The surface this nanobody covers is mostly helical, with a short stretch of strand alongside, and it mixes greasy side chains with charged ones. It belongs to a plasmid stabilization protein from Hyphomicrobiales. Every structure and effect described here comes from computation, and none has been confirmed by experiment.

Target sequence: MRVELAAKAESDLRDIALFIAADNPARAMSFYEELETACLELARFPERFQVIHSSDGAEIRRRVYGKYVILYRFFKIRIVVLRVVRGSINLDALFDGSDSEI

Starting nanobody: QVQLVESGGGLVQAGGSLRLSCAASGNFSIFYSVGWYRQTPGSQRELVATIPTLAFIAAGNTNYVDSVKGRFTISGDNAKNTVYLQMSSLKPEDTAVYYCNLKRVMKILSGSYEYWGQGTQVTVSS

Backbone model:
Amino acid sequence: MRVELAAKAESDLRDIALFIAADNPARAMSFYEELETACLELARFPERFQVIHSSDGAEIRRRVYGKYVILYRFFKIRIVVLRVVRGSINLDALFDGSDSEI
Amino acid sequence: QVQLVESGGGLVQAGGSLRLSCAASGNFSIFYSVGWYRQTPGSQRELVATIPTLAFIAAGNTNYVDSVKGRFTISGDNAKNTVYLQMSSLKPEDTAVYYCNLKRVMKILSGSYEYWGQGTQVTVSS
Repeated sequence: MRVELAAKAESDLRDIALFIAADNPARAMSFYEELETACLELARFPERFQVIHSSDGAEIRRRVYGKYVILYRFFKIRIVVLRVVRGSINLDALFDGSDSEI
Repeated sequence: QVQLVESGGGLVQAGGSLRLSCAASGNFSIFYSVGWYRQTPGSQRELVATIPTLAFIAAGNTNYVDSVKGRFTISGDNAKNTVYLQMSSLKPEDTAVYYCNLKRVMKILSGSYEYWGQGTQVTVSS
């Protein structure tokens, strides 16, 4: 089972790391490692977390991690982390556009 | 695919200074570590210094081999996709080919695990 990051998810992790590093560089490093572990753990039980959006056989699931949520797609032997965002973000707005990707 | 090109090597007198540059052909991901290694003929490459690419944007932990601590400083410039090694108080034993290395630290990213440059010669005369 392989876990991959979509381009927006990589940017999200970068933005999170930058935000924390402004005041606490060591914590930015440690927290990014925690988020990486949380993403890799999706491979153990990929269907454990809640489906929050479903369209034509494509299910998007949400894992809560602290103040953040990991949005991912599970596809047979592959997991793609789509986004890592603050839990307070309006998730419905992410699915509002004509794009199939968030 | 990332191409690394070192520059800034040359001949310098003992006690002198040089600044090595390592330019990358693409944007550094924040999930890599950049290192400087050096090699003399007949020996394995030895680590000199490392810097996580996150530190180009924010403070981060640099690491140095003991023999260069206090004399060498590694730094990055994200806008130029370039890593530097500022070398001062150079000694004849610092004479080597210096290689830039980019190594993946995050397991879930795609791409090659490691990239090397072609090297730049540093010669410190006594």

Residues are numbered sequentially along each chain, without an antibody numbering scheme. At the outset, the binder's CDR1 loop lies against target Leu13, Arg14 and Tyr32, and CDR2 covers target Leu18, Pro25 and Met29. CDR3 runs from target Tyr32 and Glu36 to a hydrophobic patch made of Val3, Leu5 and Leu40. Each variant is built on the best design so far, called the template, and compared with it.

The first variant changes Phe31 to Asp in CDR1, and in the modelled complex it binds far more favorably than the starting design. The phenylalanine rests on target Leu13 and Tyr32. Aspartate instead forms a salt bridge with target Arg14 and a hydrogen bond to Tyr32, which probably outweigh the lost packing and the nearby negative charge of target Glu10. Elsewhere, binder Ser110 gains hydrogen bonds to Glu10, while contacts with target Val3, Leu18 and Pro25 fall away. This variant becomes the template.

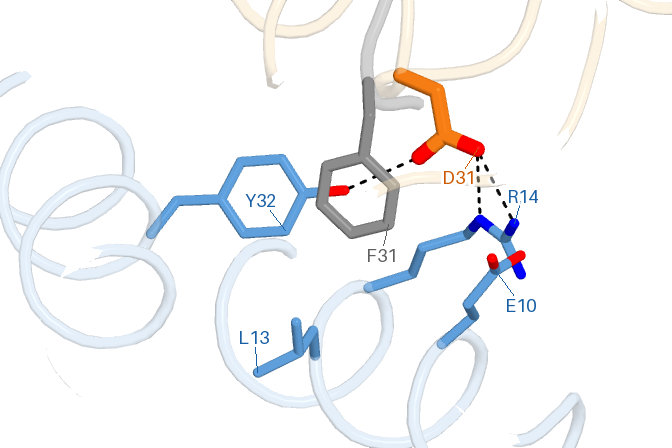
Phe31 to Asp, with the old side chain in gray, the new one in orange, and target Glu10, Leu13, Arg14 and Tyr32 in blue. Only one of the repeated predictions is pictured each time, with dashes for its possible hydrogen bonds; a bond that most other predictions lack is treated as absent in the text.

With Asp31 to Pro in CDR1 and Ser110 to Val in CDR3, predicted affinity stands far below that of the template. The complex cannot be modelled reliably, so the new contacts are unknown. Neither replacement side chain can hydrogen bond, which suggests that the polar links to target Arg14, Tyr32 and Glu10 are missed, though the damage cannot be assigned to either position.

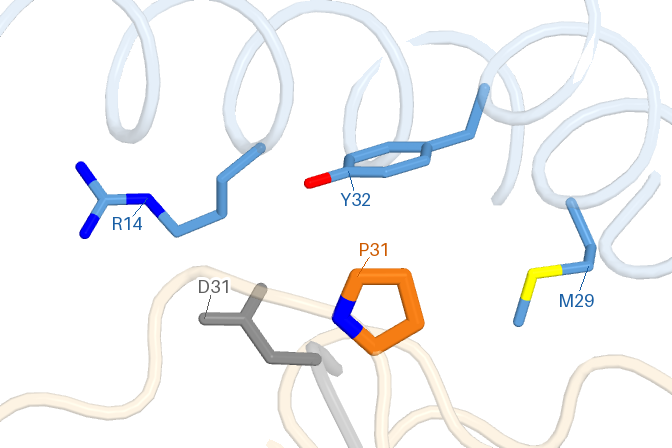
Asp31 to Pro, with target Arg14, Met29 and Tyr32.

When Leu109 to Arg is made in CDR3, the modelled interaction loses strength against the template. Like leucine, arginine lies against target Glu10, and it adds a hydrogen bond to Tyr32. However, it brings a positive charge close to target Arg14, and binder Leu54 loses its hold on target Ala28 and Met29. These costs may outweigh the new bond and the contacts that binder Phe56 picks up.

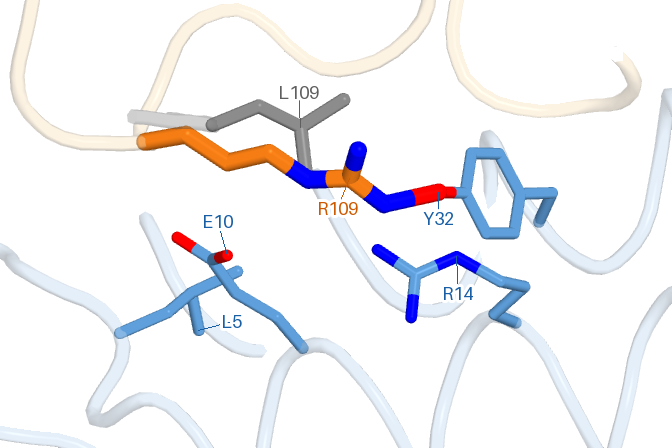
Leu109 to Arg, with target Leu5, Glu10, Arg14 and Tyr32.

Relative to the template, a variant combining Ile57 to Gly in CDR2 with Ile108 to Leu in CDR3 is predicted to bind better. Ile57 only grazes target Leu18, so glycine gives up little. Leu108 keeps the isoleucine's packing on target Leu5, Glu36 and Leu40 and its backbone hydrogen bond to Glu36, and also reaches Val3. Binder Asn61, in the framework, now meets target Ala26. Leucine branches farther from the backbone and may fill the hydrophobic patch better, but the glycine could contribute too. Both substitutions enter the template.

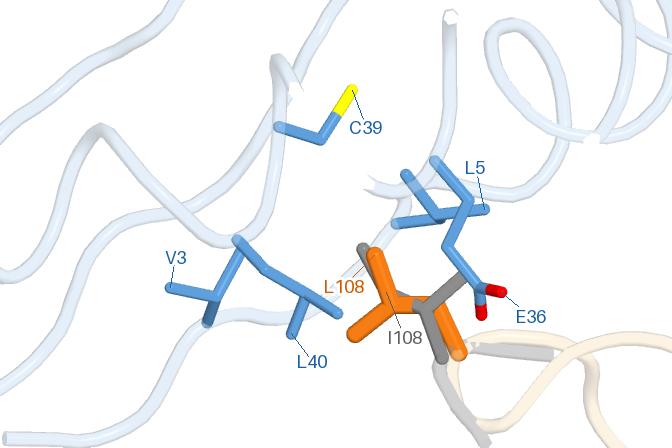
Ile108 to Leu, with target Val3, Leu5, Glu36 and Leu40.

By the model's reckoning, the Ser112 to Pro variant is about as good a binder as the template. Neither residue at this CDR3 position makes lasting contact with the target, and the only gain is some packing of binder Asp31 on target Arg14. The loop seems to tolerate a rigid residue here, but the template keeps its serine.

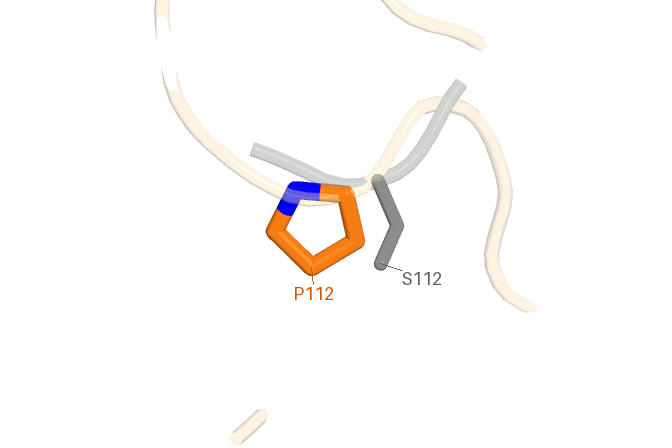
Ser112 to Pro, with no target residue near enough to be drawn.

Two CDR1 substitutions, Ile30 to Val and Asp31 to Tyr, give a variant that is computed to bind far less favorably than the template. The shorter valine still touches target Leu18 but no longer reaches Arg14. Tyrosine stacks against target Arg14 and Tyr32 and hydrogen bonds to the backbone of Glu10, yet it gives up the aspartate's salt bridge and bond to Tyr32. Together with the earlier phenylalanine, this suggests that a ring is a poor substitute for the acid, although the valine may share the blame.

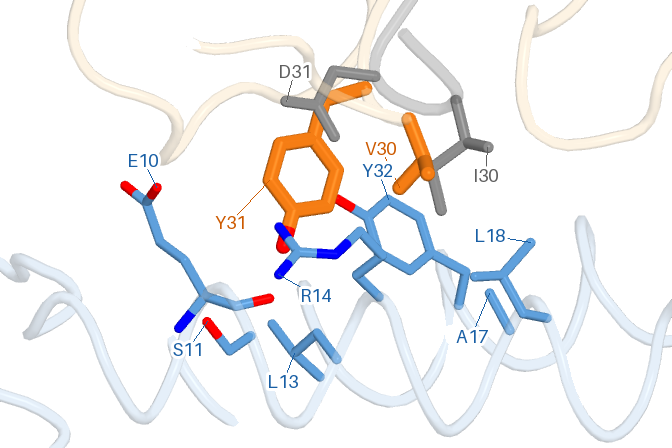
Asp31 to Tyr and Ile30 to Val, with target Glu10, Arg14, Leu18 and Tyr32.

Computed affinity after Leu54 to Ile in CDR2 and Leu108 to Ile in CDR3 falls far below that of the template. Ile54 adds target Ala21 and Ala28 to the leucine's partners, Ala17 and Met29, and Ile108 keeps all the partners of Leu108. The only loss is the contact of binder Val105 with target Tyr32. The contacts do not readily explain so large a drop.

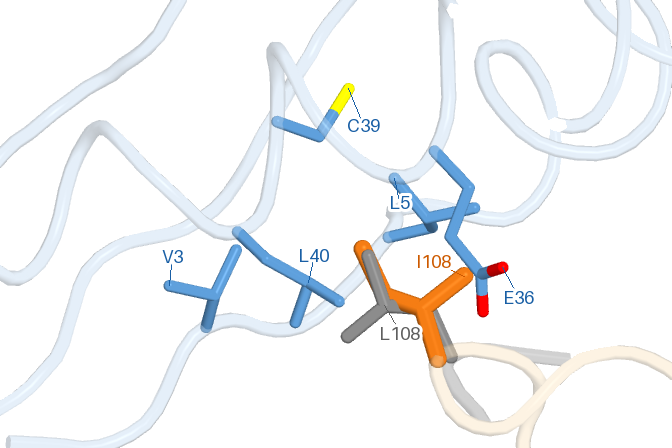
Leu108 to Ile, with target Val3, Leu5, Glu36 and Leu40.

With Ser33 to Ala in CDR1, plus Val105 to Ile and Met106 to Leu in CDR3, the predicted interaction gains strength over the template. Position 33 stays out of steady contact with the target. Ile105 sits on target Met29 and Tyr32 as valine does, with slightly more hydrophobic bulk. Leu106 keeps the methionine's contacts with target Tyr32 and Glu36 and adds Glu33, so the loop may fit the helix more snugly. This variant alone cannot apportion the gain, and all three substitutions are carried forward.

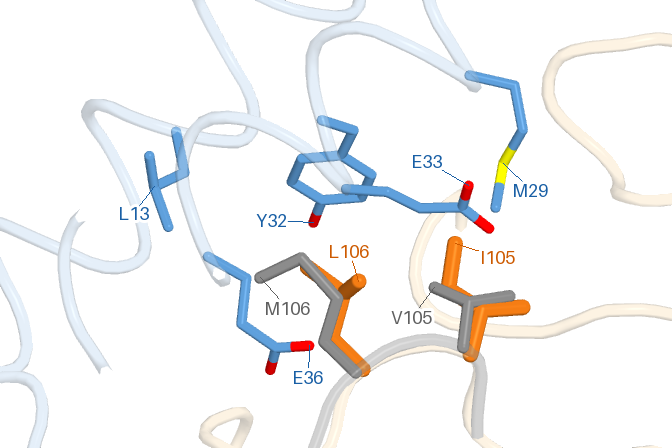
Met106 to Leu and Val105 to Ile, with target Met29, Tyr32, Glu33 and Glu36.

The next variant alters a stretch of CDR3 with Leu108 to Ile, Leu109 to Tyr and Ser110 to Leu, and is expected to bind far worse than the template. Ile108 loses target Val3, while Tyr109 keeps Glu10 and adds Leu5. Leu110 forfeits the serine's hydrogen bonds to Glu10 and merely brushes target Arg2 and Glu4. In addition, binder Arg104 comes near the like charge of target Arg14, and binder Ile105 slips off target Tyr32. The loop appears to sit differently, with no single substitution clearly responsible.

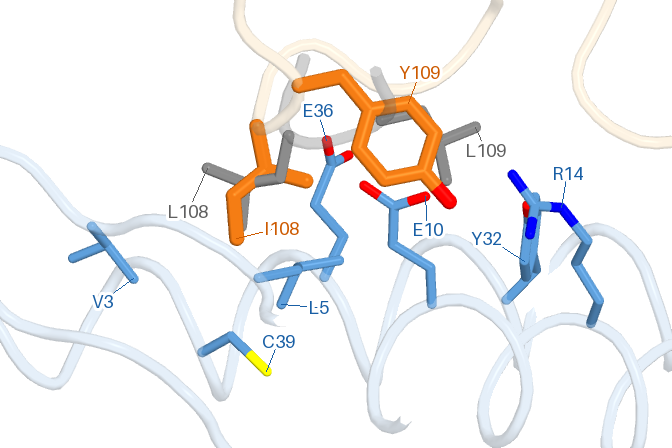
Leu108 to Ile and Leu109 to Tyr, with target Val3, Leu5, Glu10 and Glu36.

Pairing Leu54 to Ile with Leu106 to Phe produces, by the model's estimate, a far weaker binder than the template. Ile54 trades target Tyr32 for Ala21, and Phe106 touches only Tyr32, losing Glu33 and Glu36. Binder Asp31 and Ile105 also lose their links to Tyr32, although binder Leu109 gains one. The bulky ring may disturb the arrangement around this tyrosine, but Ile54 has now appeared in two variants predicted to be much weaker and is equally suspect.

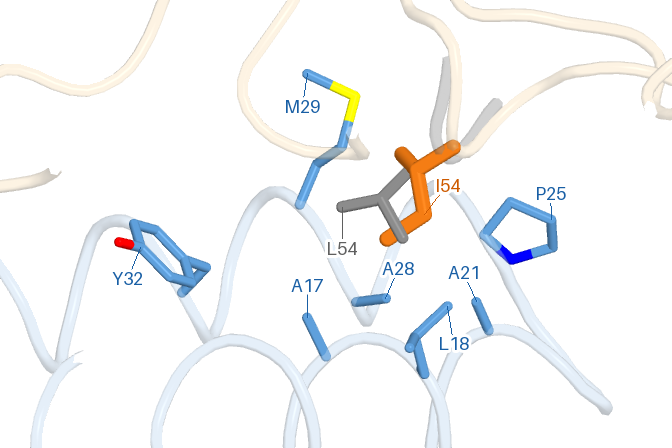
Leu54 to Ile, with target Ala17, Ala21, Met29 and Tyr32.

The variant with the reversion Leu106 to Met is predicted to bind less favorably than the template. Methionine keeps target Tyr32 and Glu36 but loses Glu33, and no other contact changes. Because it is made alone, this substitution shows that leucine is preferred here, perhaps because its compact, branched shape lies better against the helix than a flexible chain does.

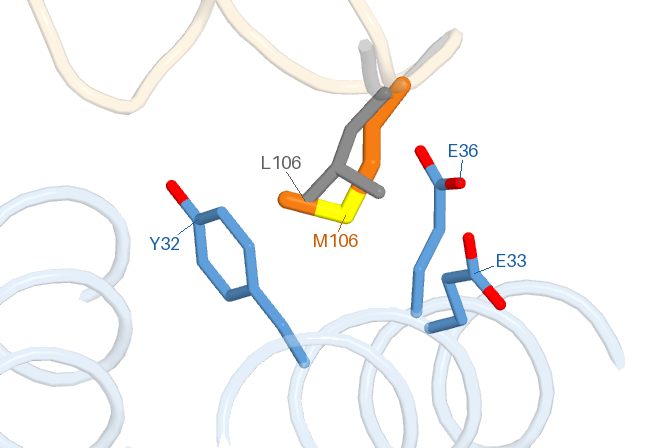
Leu106 to Met, with target Tyr32, Glu33 and Glu36.

After Pro52 to Phe in CDR2, with Lys107 to Asp and Leu109 to Tyr in CDR3, predicted affinity lies far below the template's. No dependable pose emerges. In the template, Pro52 rests on target Met29, the backbone of Lys107 bonds to target Glu36, and Leu109 lies on target Glu10. A large ring at 52 could crowd the methionine, and an acid at 107 could repel Glu36, but both ideas are conjecture.

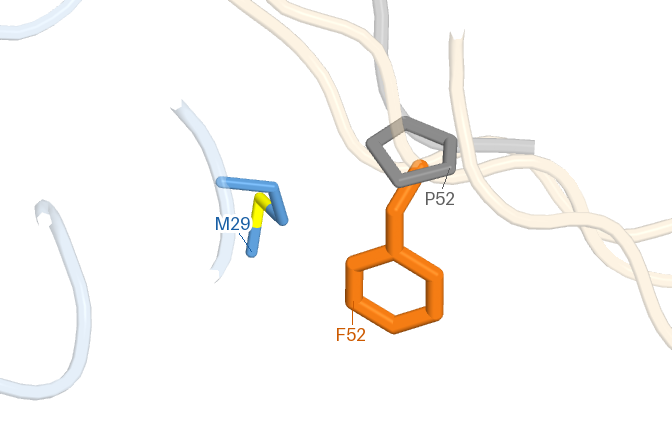
Pro52 to Phe, laid onto the template's pose, with target Met29.

The computed interaction of the Leu109 to His variant is weaker than that of the template. Histidine stays on target Glu10 and adds both packing and a hydrogen bond to Tyr32, while binder Leu54 loses target Ala17. Arginine made a bond to the same tyrosine and also fared worse. Since histidine is mostly neutral, repulsion is unlikely to be the whole story. A polar side chain reaching for Tyr32 may instead unsettle the packing around it.

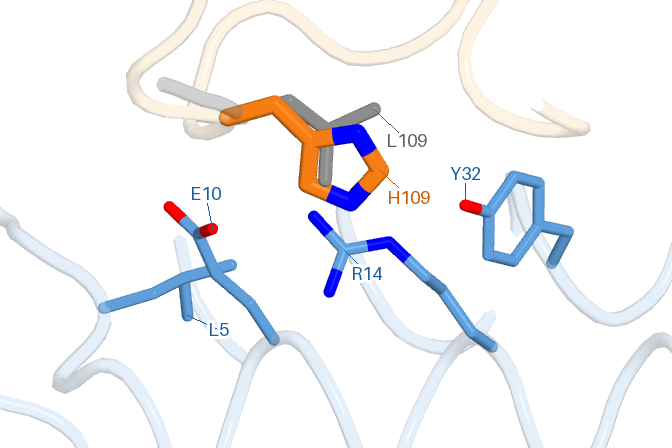
Leu109 to His, with target Leu5, Glu10, Arg14 and Tyr32.

Compared with the template, a variant carrying Lys107 to Met, Leu108 to Asn and Leu109 to Gln is predicted to bind far worse. Its placement on the target is too uncertain to read contacts from. Two CDR3 leucines become polar amides, and asparagine seems a poor match for the greasy target residues Val3, Leu5 and Leu40, though its effect is not isolated.

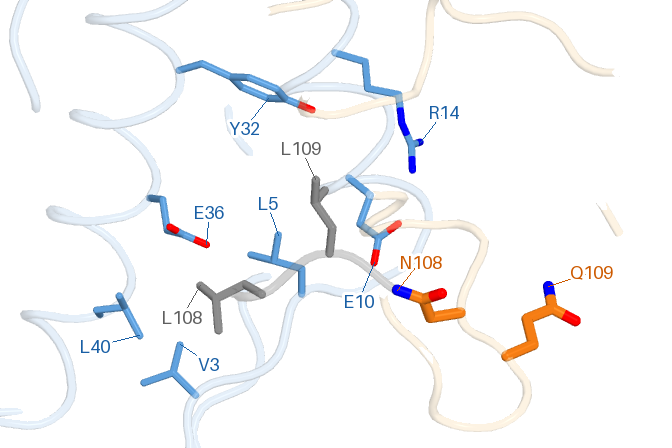
Leu108 to Asn and Leu109 to Gln, laid onto the template's pose, with target Val3, Leu5, Glu10 and Leu40.

The model rates the combination of Ile30 to Gln, Leu109 to Trp and Ser110 to Tyr as a far weaker binder than the template. Again it finds no trustworthy arrangement. Glutamine replaces a hydrophobic side chain that lies on target Arg14, Leu18 and Tyr32, and two large rings replace the residues that meet target Glu10. Any of these could spoil the fit.

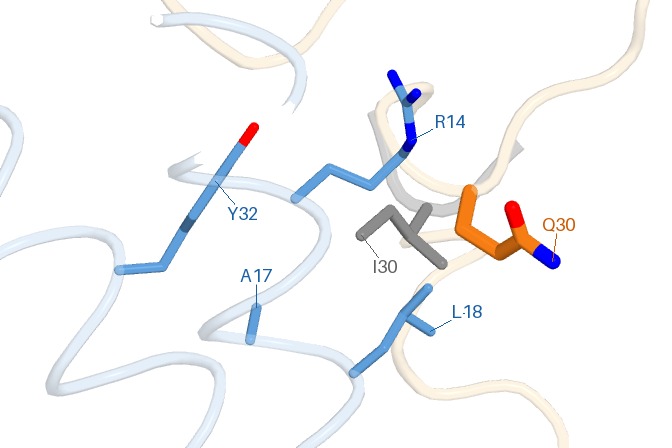
Ile30 to Gln, with target Arg14, Ala17, Leu18 and Tyr32.

In the modelled complex, the variant carrying only Ile30 to Trp binds far less favorably than the template. Tryptophan keeps target Arg14 and Tyr32 and exchanges Leu18 for Leu13 and Ala17. Its neighbor, binder Asp31, loses both the salt bridge to Arg14 and the hydrogen bond to Tyr32. The large ring apparently gains its packing at the expense of these more valuable polar contacts.

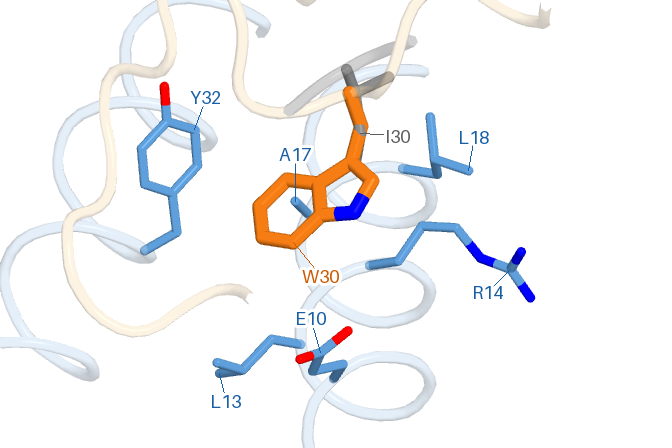
Ile30 to Trp, with target Leu13, Arg14, Ala17, Leu18 and Tyr32.

With Ala55 to Val in CDR2, and Ile105 to Ser and Ser110 to Asp in CDR3, expected affinity is far below that of the template. The model cannot place this binder with confidence. Ala55 hardly reaches target Pro25, so the valine is difficult to judge. Serine at 105 removes hydrophobic bulk from beside target Met29 and Tyr32, and aspartate at 110 would face the like charge of target Glu10, both plausible costs.

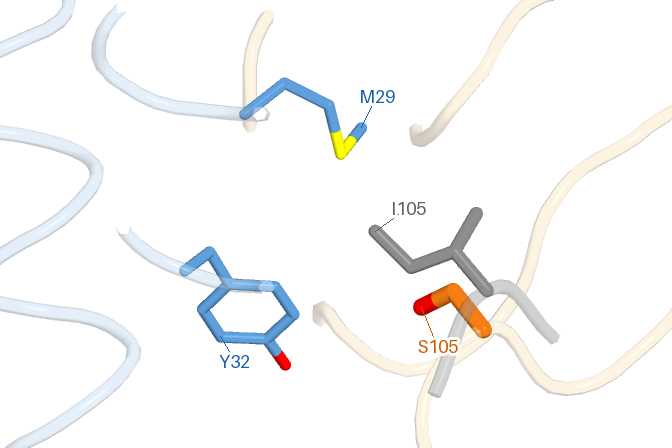
Ile105 to Ser, with target Met29 and Tyr32.

When Leu106 to Met is joined by Ser110 to Gln, the predicted interaction loses much of its strength against the template. Methionine again drops target Glu33, and glutamine only skims target Glu10, without the serine's hydrogen bonds. Methionine alone causes a smaller decline, so the glutamine probably adds to the loss. Although polar, it may be too long to bond where serine does.

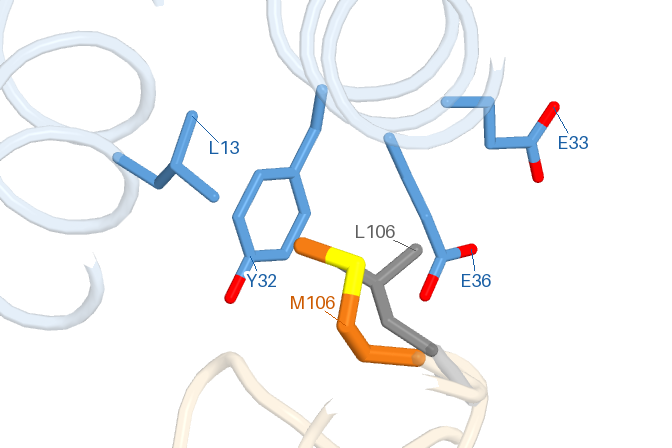
Leu106 to Met, with target Leu13, Tyr32, Glu33 and Glu36.

The best design overall carries Phe31 to Asp, Ser33 to Ala, Ile57 to Gly, Val105 to Ile, Met106 to Leu and Ile108 to Leu. It is predicted to bind far better than the starting nanobody, and its interface is modelled with confidence.

Final sequence: QVQLVESGGGLVQAGGSLRLSCAASGNFSIDYAVGWYRQTPGSQRELVATIPTLAFGAAGNTNYVDSVKGRFTISGDNAKNTVYLQMSSLKPEDTAVYYCNLKRILKLLSGSYEYWGQGTQVTVSS

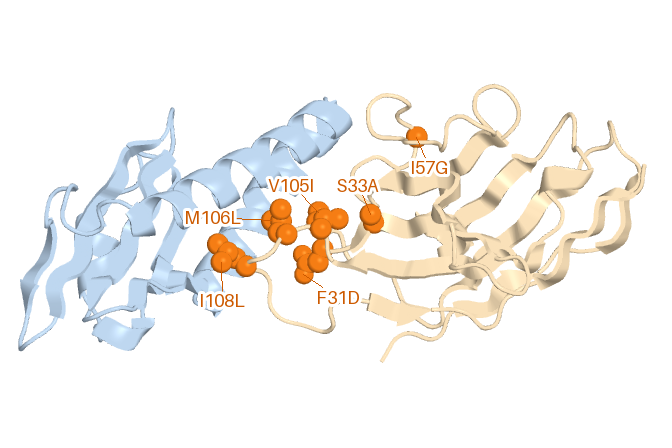
The final complex, with the target in pale blue, the binder in pale orange, and side chains that differ from the start as orange spheres.

Against this target, the predictions favor medium-sized hydrophobic side chains held between two polar anchors. One anchor is binder Asp31, paired with target Arg14 and Tyr32. The other is the small binder Ser110, bonded to target Glu10. Binder Ile30, Leu54, Ile105 and Leu106 surround target Tyr32, with Pro52 on neighboring Met29. Leucine is favored at binder 106 and 109, and with less direct evidence at 54 and at 108, where it covers target Val3, Leu5 and Leu40. The backbone at binder 107 and 108 should stay within bonding reach of target Glu36.

The predictions disfavor tryptophan at binder 30, methionine at 106, and arginine or histidine at 109. Variants that replace either anchor, or put polar residues at 105 or 108, are also computed to bind much worse, though always with other substitutions present. An added contact helps little here if it displaces those already in place.